The binder covered a surface of ApaG, a protein from Bradyrhizobium sp., built mostly from β-strands, with adjoining loops and a little helix. This surface mixed aromatic and aliphatic side chains with charged ones. The binder was a nanobody, which met it through CDR2, CDR3 and nearby framework residues.

Target sequence: MYRAVTRHIEVTVEPNFLPEKSSVADGRWFWSYTVVITNSGAETVQLRSRHWVITDGAGRQQEVRGEGVVGEQPVLAPGERFEYTSGVPLSTASGFMSGSYQMESASGEQFDIVVPAFSLDSPDGKRVLN

Starting nanobody: QVQLVESGGGLVQAGDSLRVSCAGSGFTFSKYALGWFRQAPGKEREFVASILPNGRSYYADSVRGRFTISRDNAESMMYLQMNSLKPEDTAVYYCAADPAGFINPEYIEYIDYWGQGTQVTVSS

The predicted pose of the binder on its target:
């Protein structure tokens, strides 16, 4: 479980390797990640966009920017939470992701919250350096 | 062996309602995440709605409040109720299913199963 807090908004991430969606022969490794966003602040916020930095086992980076998450721009009143699961492929057996969500407060202020960096590990990744 | 068959598409006027259906066979329907995607001519296939095994639903912003996804596990059916249809809803509608228990709109090539699609045309 990976965790970060920004302005009283907690983000947790749980990644899981999915062997059934992966193929060593095809050079394809796939993970799910479950994100929980909890607003412990006093102000309603809305998630507007996401920014992901995906680093593979060779050190190559990809950036992904898009509106919302899983098709939604969730609104979180004080005390509310939002949970979703998505997935990510790599062409290497390991890597990591990091990123941020752009939030908008009820007053119209835009600010970023930190998504904790999390490892994308697989059984094959432990043998890559040998 | 896994099959998904859409039905219920057609031609309607703007403001009308339409329900499309997806029949699933060859898998344990209740354990799969299910979704609807659509593709207009010359555009990429885009996410419409999804429903997880636990009943949690997600909607694209363009359809939220107008469309309702549902599933009937006993009959192995998924539905999309489309209200207040607009010409921009015109597309081929595809059902999708995935045993991993989630639908990933960002990497649709990793969704395991798709139907053949049903055409929905909304005239002005």
């Amino acid at each position: 479980m990976y965790r970060a807090v920004t302005r009283h908004i907690e983000v947790t991430v749980e990644p899981n390797f999915l062997p059934e969606k992966s193929s060593v022969a095809d050079g394809r490794w796939f993970w799910s990640y479950t994100v929980v966003i909890t607003n412990s602040g006093a102000e309603t916020v809305q998630l507007r966009s996401r920014h992901w930095v995906i680093t593979d086992g060779a050190g190559r980076q990809q950036e992904v920017r898009g509106e919302g998450v899983v098709g939604e721009q969730p609104v979180l009143a004080p005390g509310e939470r939002f949970e979703y699961t998505s997935g990510v492929p790599l062409s290497t057996a390991s890597g990591f992701m990091s990123g941020s969500y752009q939030m908008e407060s009820a007053s119209g202020e835009q600010f970023d919250i930190v998504v904790p960096a999390f490892s994308l590990d697989s059984p094959d990744g432990k043998r890559v350096l040998n | 062996q896994v099959q998904l068959v859409e039905s219920g598409g057609g031609l309607v006027q703007a403001g009308d309602s339409l329900r499309v259906s997806c029949a699933g066979s060859g898998f344990t329907f209740s354990k799969y995440a299910l979704g609807w995607f659509r593709q207009a001519p010359g555009k990429e296939r885009e996410f419409v709605a999804s429903i997880l095994p636990n009943g949690r639903s997600y909607y694209a912003d363009s359809v939220r409040g107008r469309f309702t996804i549902s599933r009937d596990n006993a009959e192995s059916m998924m539905y999309l109720q489309m209200n207040s249809l607009k010409p921009e809803d015109t597309a081929v509608y595809y059902c999708a299913a995935d045993p991993a228990g989630f639908i990933n709109p960002e990497y649709i090539e990793y969704i395991d199963y798709w139907g053949q699609g049903t055409q929905v045309t909304v005239s002005s």

All structures and binding effects here were computed rather than measured, and they may be mistaken. Residues are numbered sequentially along each chain, not by an antibody scheme. Each step was made on, and compared with, the best design up to that point, called the current lead.

## Step 1: Y59I

In the binder's CDR2, Tyr59 formed a hydrogen bond from its backbone to the target's Glu72. Given Y59I, the nanobody was predicted to bind better, and the variant became the current lead. Ile59 kept that bond, which needs no particular side chain, while the binder's Arg56 lost a salt bridge to Glu72. These contacts did not explain the gain.

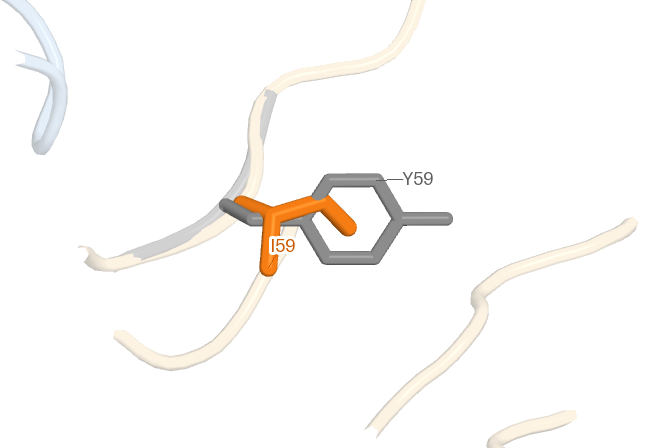
Y59I, with the old side chain gray and the new one orange; target residues are blue in close-ups, but none lay near enough to be drawn here. Dashes in these pictures mark polar contacts in a single prediction; the text follows the consensus of the predictions, so the two can differ.

## Step 2: F102I

Phe102, in CDR3, rested against the target's Leu18, Ser32, Thr85, Ser86 and Gly87. According to the prediction, the F102I variant bound far worse than the current lead. Ile102 reached only Ser32 and Ser86. A short, branched side chain probably could not cover this stretch of strands as a flat ring did.

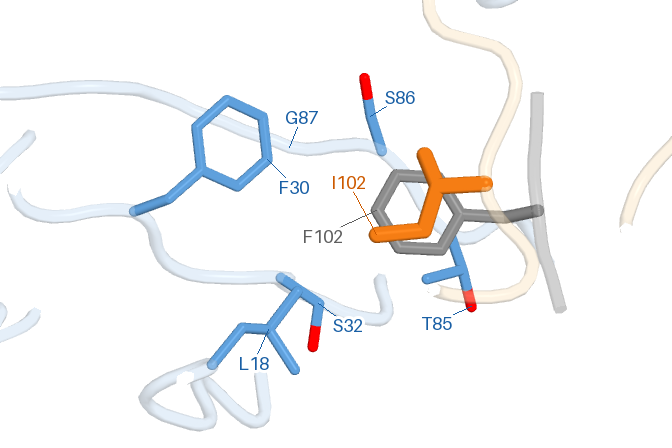
F102I beside target Leu18, Phe30, Ser32 and Thr85 to Gly87.

## Step 3: D98L

Asp98 of CDR3 formed a salt bridge with Lys21, in the target's helix. D98L likely disfavored complex formation strongly and was discarded. No reliable binding arrangement emerged for the variant. Leucine resembles aspartate in shape but has no charge, so the lost pairing with the lysine was a plausible cause.

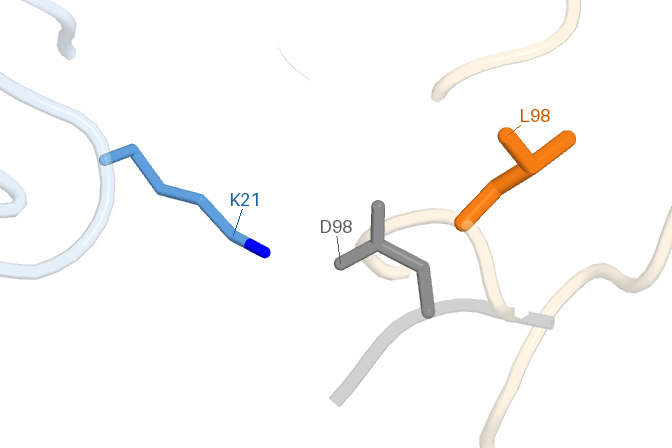
D98L beside target Lys21.

## Step 4: E106H

The CDR3 residue Glu106 lay along the target's Arg50 and made a salt bridge with it. The assessment of E106H was that it probably made no real difference to affinity, and the current lead stayed. His106 touched the target's Val64 instead. The salt bridge thus seemed dispensable, perhaps because the ring supplied packing in exchange.

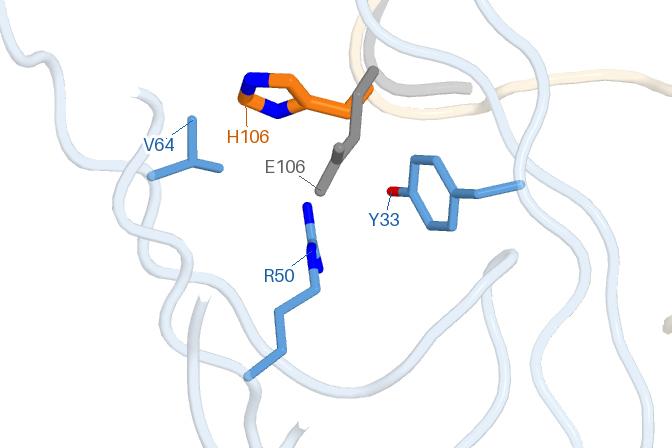
E106H beside target Tyr33, Arg50 and Val64.

## Step 5: R56N and Y107W

Arg56 in CDR2 now only grazed the target's Glu72 and Phe82, while Tyr107 in CDR3 leaned on the target's Pro89. Together, R56N and Y107W made predicted binding weaker, and neither was kept. Asn56 found no lasting partner, and Trp107 still met Pro89. The shorter reach at 56 or the added bulk at 107 might have been responsible, but the two could not be separated.

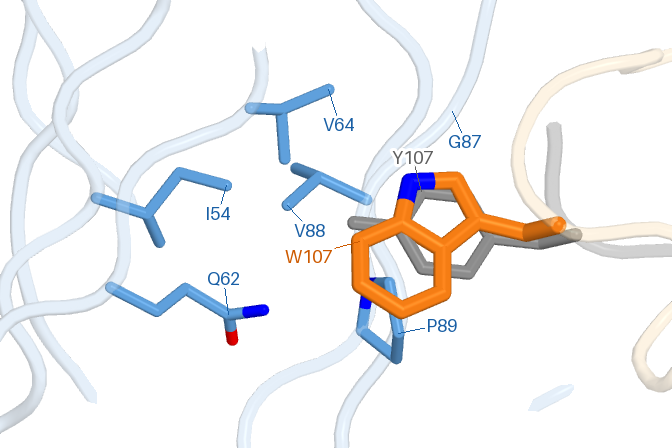
Y107W beside target Ile54, Gln62, Val64 and Gly87 to Pro89.

## Step 6: F102L

This replacement put leucine in place of the CDR3 ring that spanned the target's Leu18, Ser32 and Thr85 to Gly87. The predicted outcome was a large loss of affinity, so Phe102 remained. Leu102 kept Ser86 but otherwise shifted to Lys21 and Phe30. The binder's Asn104 lost its hydrogen bond to the backbone of Gly87 and touched Val70, while its Tyr107 met Gly87. Hydrophobicity alone was apparently not enough to seat the loop as before.

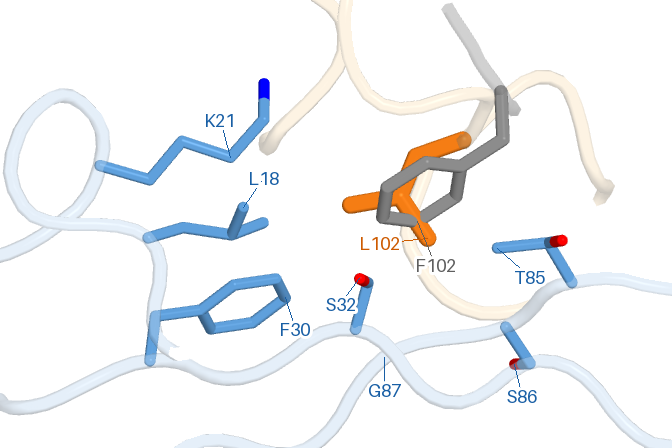
F102L beside target Leu18, Lys21, Phe30, Ser32 and Thr85 to Gly87.

## Step 7: Y110D

Tyr110 in CDR3 lay against the target's Arg28, Phe30 and Pro89, and its backbone hydrogen-bonded to Lys21. With Y110D, the nanobody was expected to bind worse, and the variant was dropped. Asp110 kept the backbone bond and the Phe30 contact and gained a salt bridge to Arg28, but lost Pro89. The binder's Phe102 also reached Phe30. An ion pair, costly to strip of water, probably could not repay the loss of aromatic packing.

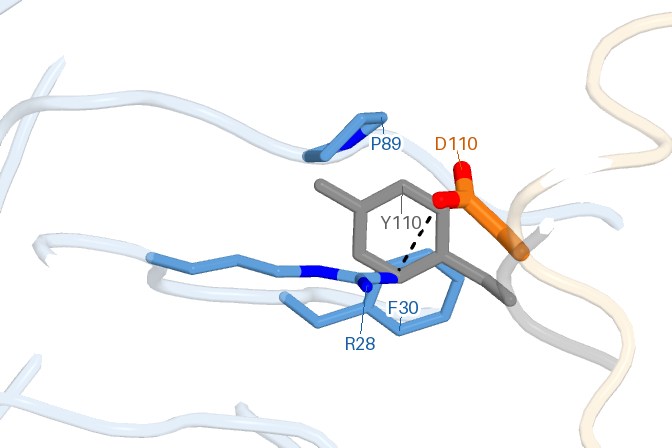
Y110D beside target Arg28, Phe30 and Pro89.

## Step 8: D98W

Here tryptophan replaced the CDR3 aspartate that paired with the target's Lys21. The prediction had the D98W variant binding far worse than the current lead, which was retained. As with leucine, the complex could not be modelled with confidence. The two side chains differed greatly in size but both lacked the negative charge, which pointed to the salt bridge.

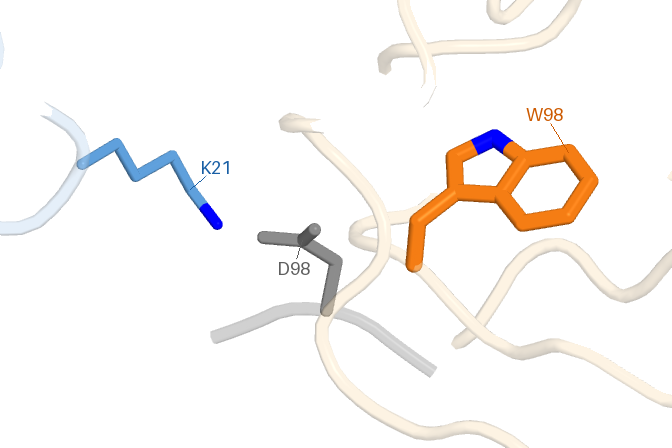
D98W beside target Lys21.

## Step 9: Y58F

Tyr58 of CDR2 sat among the target's Val70, Glu72, Phe82 and Tyr84 and hydrogen-bonded to the backbone of Glu83. Y58F likely favored complex formation, and this variant became the current lead, carrying Ile59 with it. Phe58 preserved the packing and gave up the hydrogen bond. In these largely nonpolar surroundings, the hydroxyl may have cost more to desolvate than its bond returned.

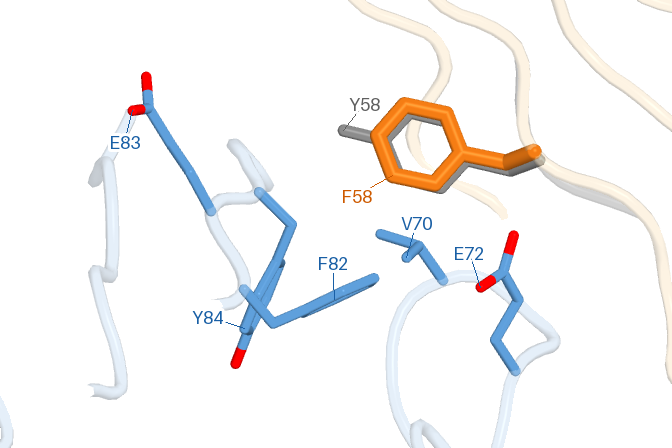
Y58F beside target Val70, Glu72 and Phe82 to Tyr84.

## Step 10: E106S

This step shortened Glu106, the CDR3 residue that ran alongside the target's Arg50 and paired with its charge. E106S was judged a probable large loss in affinity and was set aside. Ser106 made only a hydrogen bond to Arg50. Since histidine had been tolerated, the missing charge was unlikely to be the whole reason. Serine may have been too small to provide any compensating packing.

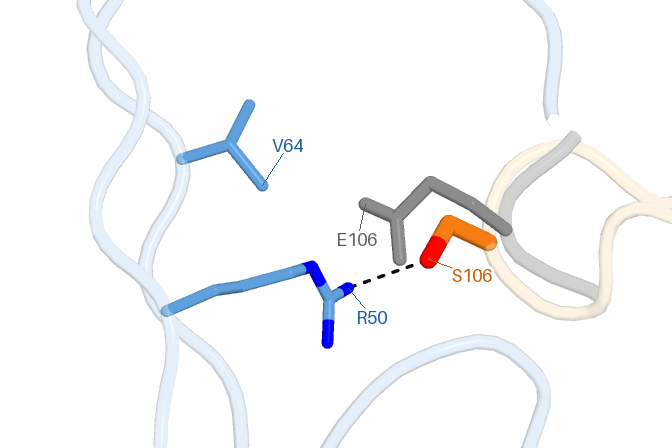
E106S beside target Arg50 and Val64.

## Step 11: I59Y and D112Y

Ile59 in CDR2 held the backbone hydrogen bond to the target's Glu72, and Asp112 in CDR3 formed another salt bridge with the target's Lys21. I59Y with D112Y made computed binding much weaker, so neither went forward. Tyr59 merely brushed Gly71 and Glu72. Tyr112 rested on Lys21 and hydrogen-bonded to the backbone of Glu20, while the binder's Glu106 gained a bond to Ser86. Undoing step 1 and removing an ion pair could both have contributed.

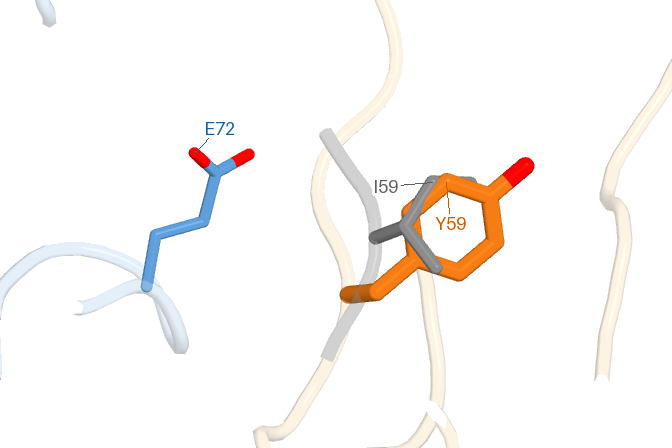
I59Y beside target Glu72.

## Step 12: E106T and Y110W

Both replacements fell in CDR3, where Glu106 paired with the target's Arg50 and Tyr110 covered Arg28, Phe30 and Pro89. The predicted outcome was essentially unchanged affinity, and the current lead stood. Thr106 hydrogen-bonded to Arg50, Trp110 reproduced the tyrosine's contacts, and the binder's Phe58 lost touch with Tyr84. Threonine's extra methyl group may have served better than serine, or the tryptophan may have offset a loss at 106.

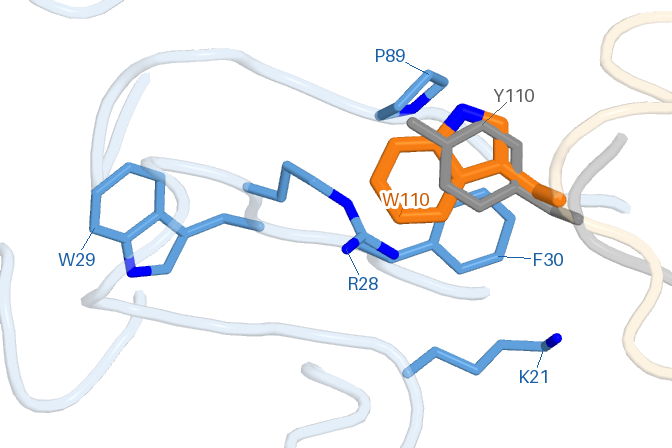
Y110W beside target Lys21, Arg28, Trp29, Phe30 and Pro89.

## Step 13: F102Y

F102Y added a hydroxyl to the CDR3 ring lying across the target's Leu18, Ser32 and Thr85 to Gly87. Given this replacement, the nanobody was predicted to bind far worse, and it was not adopted. Tyr102 kept every contact except Gly87, which the binder's Tyr107 picked up. So small a shift hardly explained the size of the loss. Taken with the isoleucine and leucine variants, it suggested a site suited to a flat ring without a polar tip.

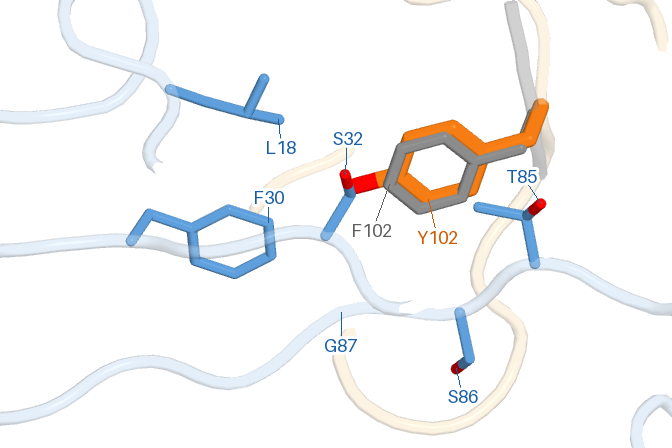
F102Y beside target Leu18, Phe30, Ser32 and Thr85 to Gly87.

## Step 14: R56F and D112T

In the current lead, Arg56 of CDR2 hydrogen-bonded to the backbone of the target's Glu83, and Asp112 of CDR3 paired with Lys21. According to the prediction, the R56F and D112T variant bound far worse, and it was discarded. Its position on the target was too uncertain for contacts to be assigned. Phenylalanine could not donate the hydrogen bond, nor threonine form the salt bridge, and either might have mattered.

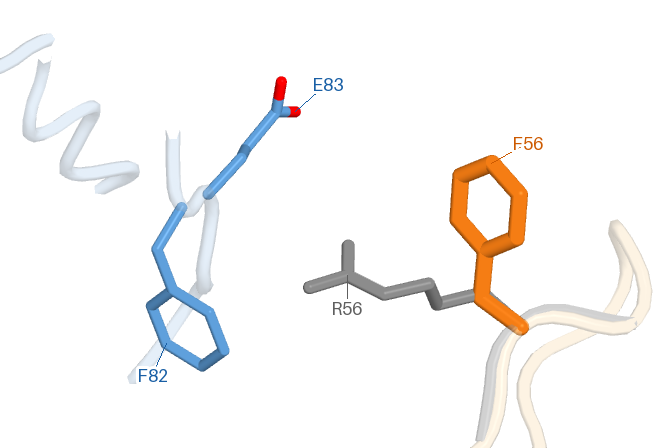
R56F beside target Phe82 and Glu83, with the variant laid onto the earlier design's pose.

## Step 15: R56S and A100I

Arg56 in CDR2 reached the backbone of the target's Glu83, whereas Ala100 in CDR3 made only glancing contact with Leu18 and Lys21. R56S with A100I likely disfavored complex formation strongly, leaving the current lead in place. No dependable model of the complex resulted. Serine was probably too short to reach Glu83, and isoleucine may have crowded the region around Lys21, but neither was tested alone.

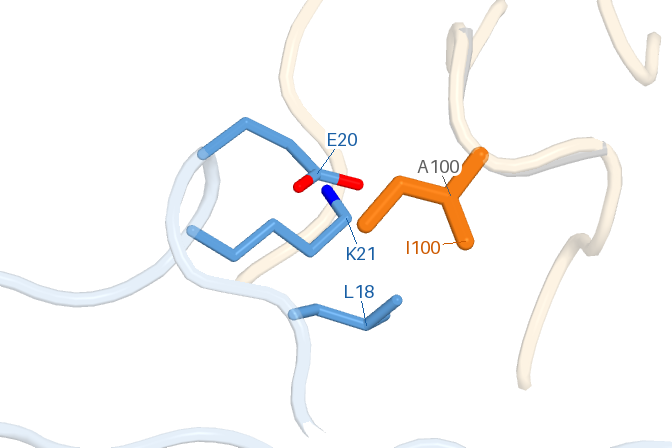
A100I beside target Leu18, Glu20 and Lys21, with the variant laid onto the earlier design's pose.

## Step 16: Y110F

This replacement removed the hydroxyl from the CDR3 tyrosine set against the target's Arg28, Phe30 and Pro89. Y110F was judged to make probably no real difference to affinity, and Tyr110 was retained. Phe110 kept those contacts and the backbone bond to Lys21. The ring, rather than its hydroxyl, appeared to do the work.

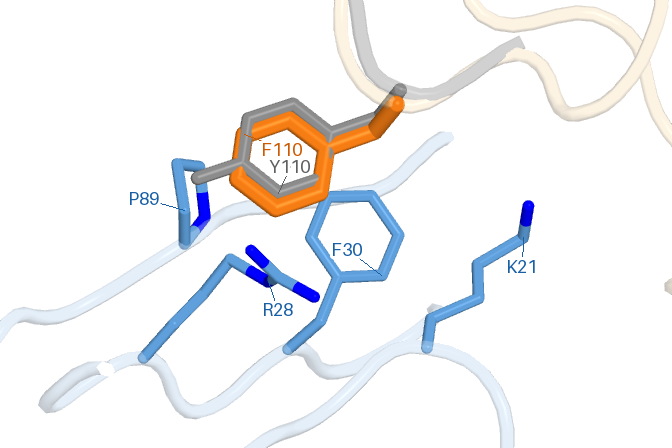
Y110F beside target Lys21, Arg28, Phe30 and Pro89.

## Step 17: N104G and P105V

In CDR3, Asn104 hydrogen-bonded to the target's Ser86 and to the backbone of Gly87, which it also lay against, and Pro105 touched Val70. N104G with P105V made predicted binding stronger, and both entered the current lead. Gly104 scarcely met Ser86, Val105 kept the Val70 contact, and the binder's Glu106 gained a hydrogen bond to Ser86. Adding glycine and removing proline both loosen a backbone, so the loop may have settled more comfortably. The credit belonged to the pair.

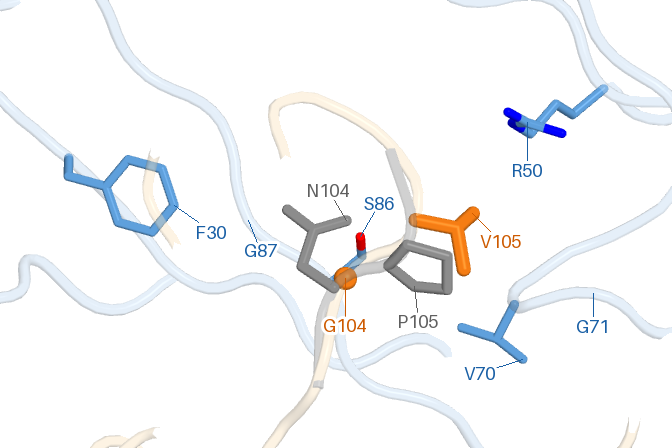
N104G and P105V beside target Phe30, Arg50, Val70, Gly71, Ser86 and Gly87.

## Step 18: F58A

Phe58 of CDR2 nestled among the target's Val70, Glu72, Phe82 and Tyr84. The predicted outcome of F58A was a large loss of affinity, and the ring was kept. Ala58 touched only Glu72, and that target residue lost both its hydrogen bond to the binder's Ile59 and its packing with the binder's Arg64. The ring probably filled the hydrophobic patch and held its neighbors in position as well.

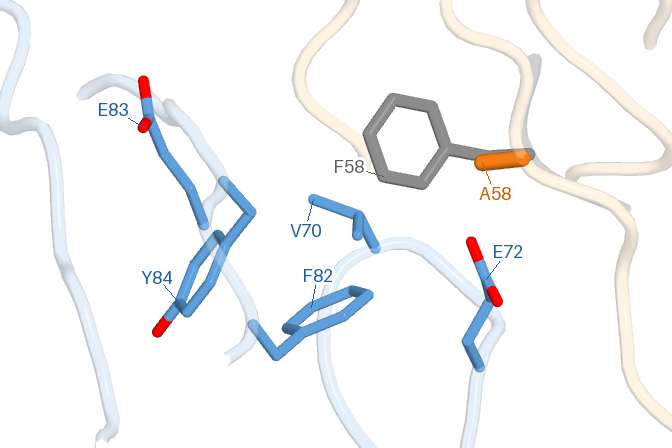
F58A beside target Val70, Glu72 and Phe82 to Tyr84.

## What the target wanted from a binder

The best design overall was that of step 17, carrying Y58F, Y59I, N104G and P105V. It was predicted to bind far better than the starting nanobody, through a confidently modelled interface.

Final nanobody: QVQLVESGGGLVQAGDSLRVSCAGSGFTFSKYALGWFRQAPGKEREFVASILPNGRSFIADSVRGRFTISRDNAESMMYLQMNSLKPEDTAVYYCAADPAGFIGVEYIEYIDYWGQGTQVTVSS

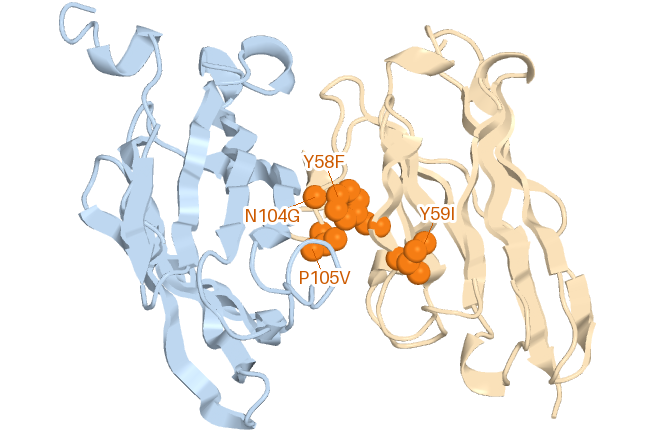
The final complex, with the target pale blue, the binder pale orange and the side chains that differ from the start as orange spheres.

The predictions favored aromatic rings at binder positions 58, 102 and 110. Phenylalanine was preferred at 58, against the target's Val70, Phe82 and Tyr84, and nothing tried could stand in for it at 102, across Leu18, Ser32 and Thr85 to Gly87. Position 110, over Arg28, Phe30 and Pro89, was more forgiving, accepting tyrosine, phenylalanine and, in a paired replacement, tryptophan.

They also favored acidic partners for the target's Lys21, most clearly Asp98. Asp112 and Arg56 seemed worth keeping, although each was replaced only alongside another residue. Binder position 106, near the target's Arg50, took glutamate or histidine about equally well. Isoleucine was favored at 59, and glycine and valine as a pair at 104 and 105.

The predictions argued against shrinking the ring at 58, against aliphatic side chains or tyrosine at 102, against hydrophobic residues at 98, against serine at 106, and against trading the ring at 110 for an acid, even when that created a salt bridge.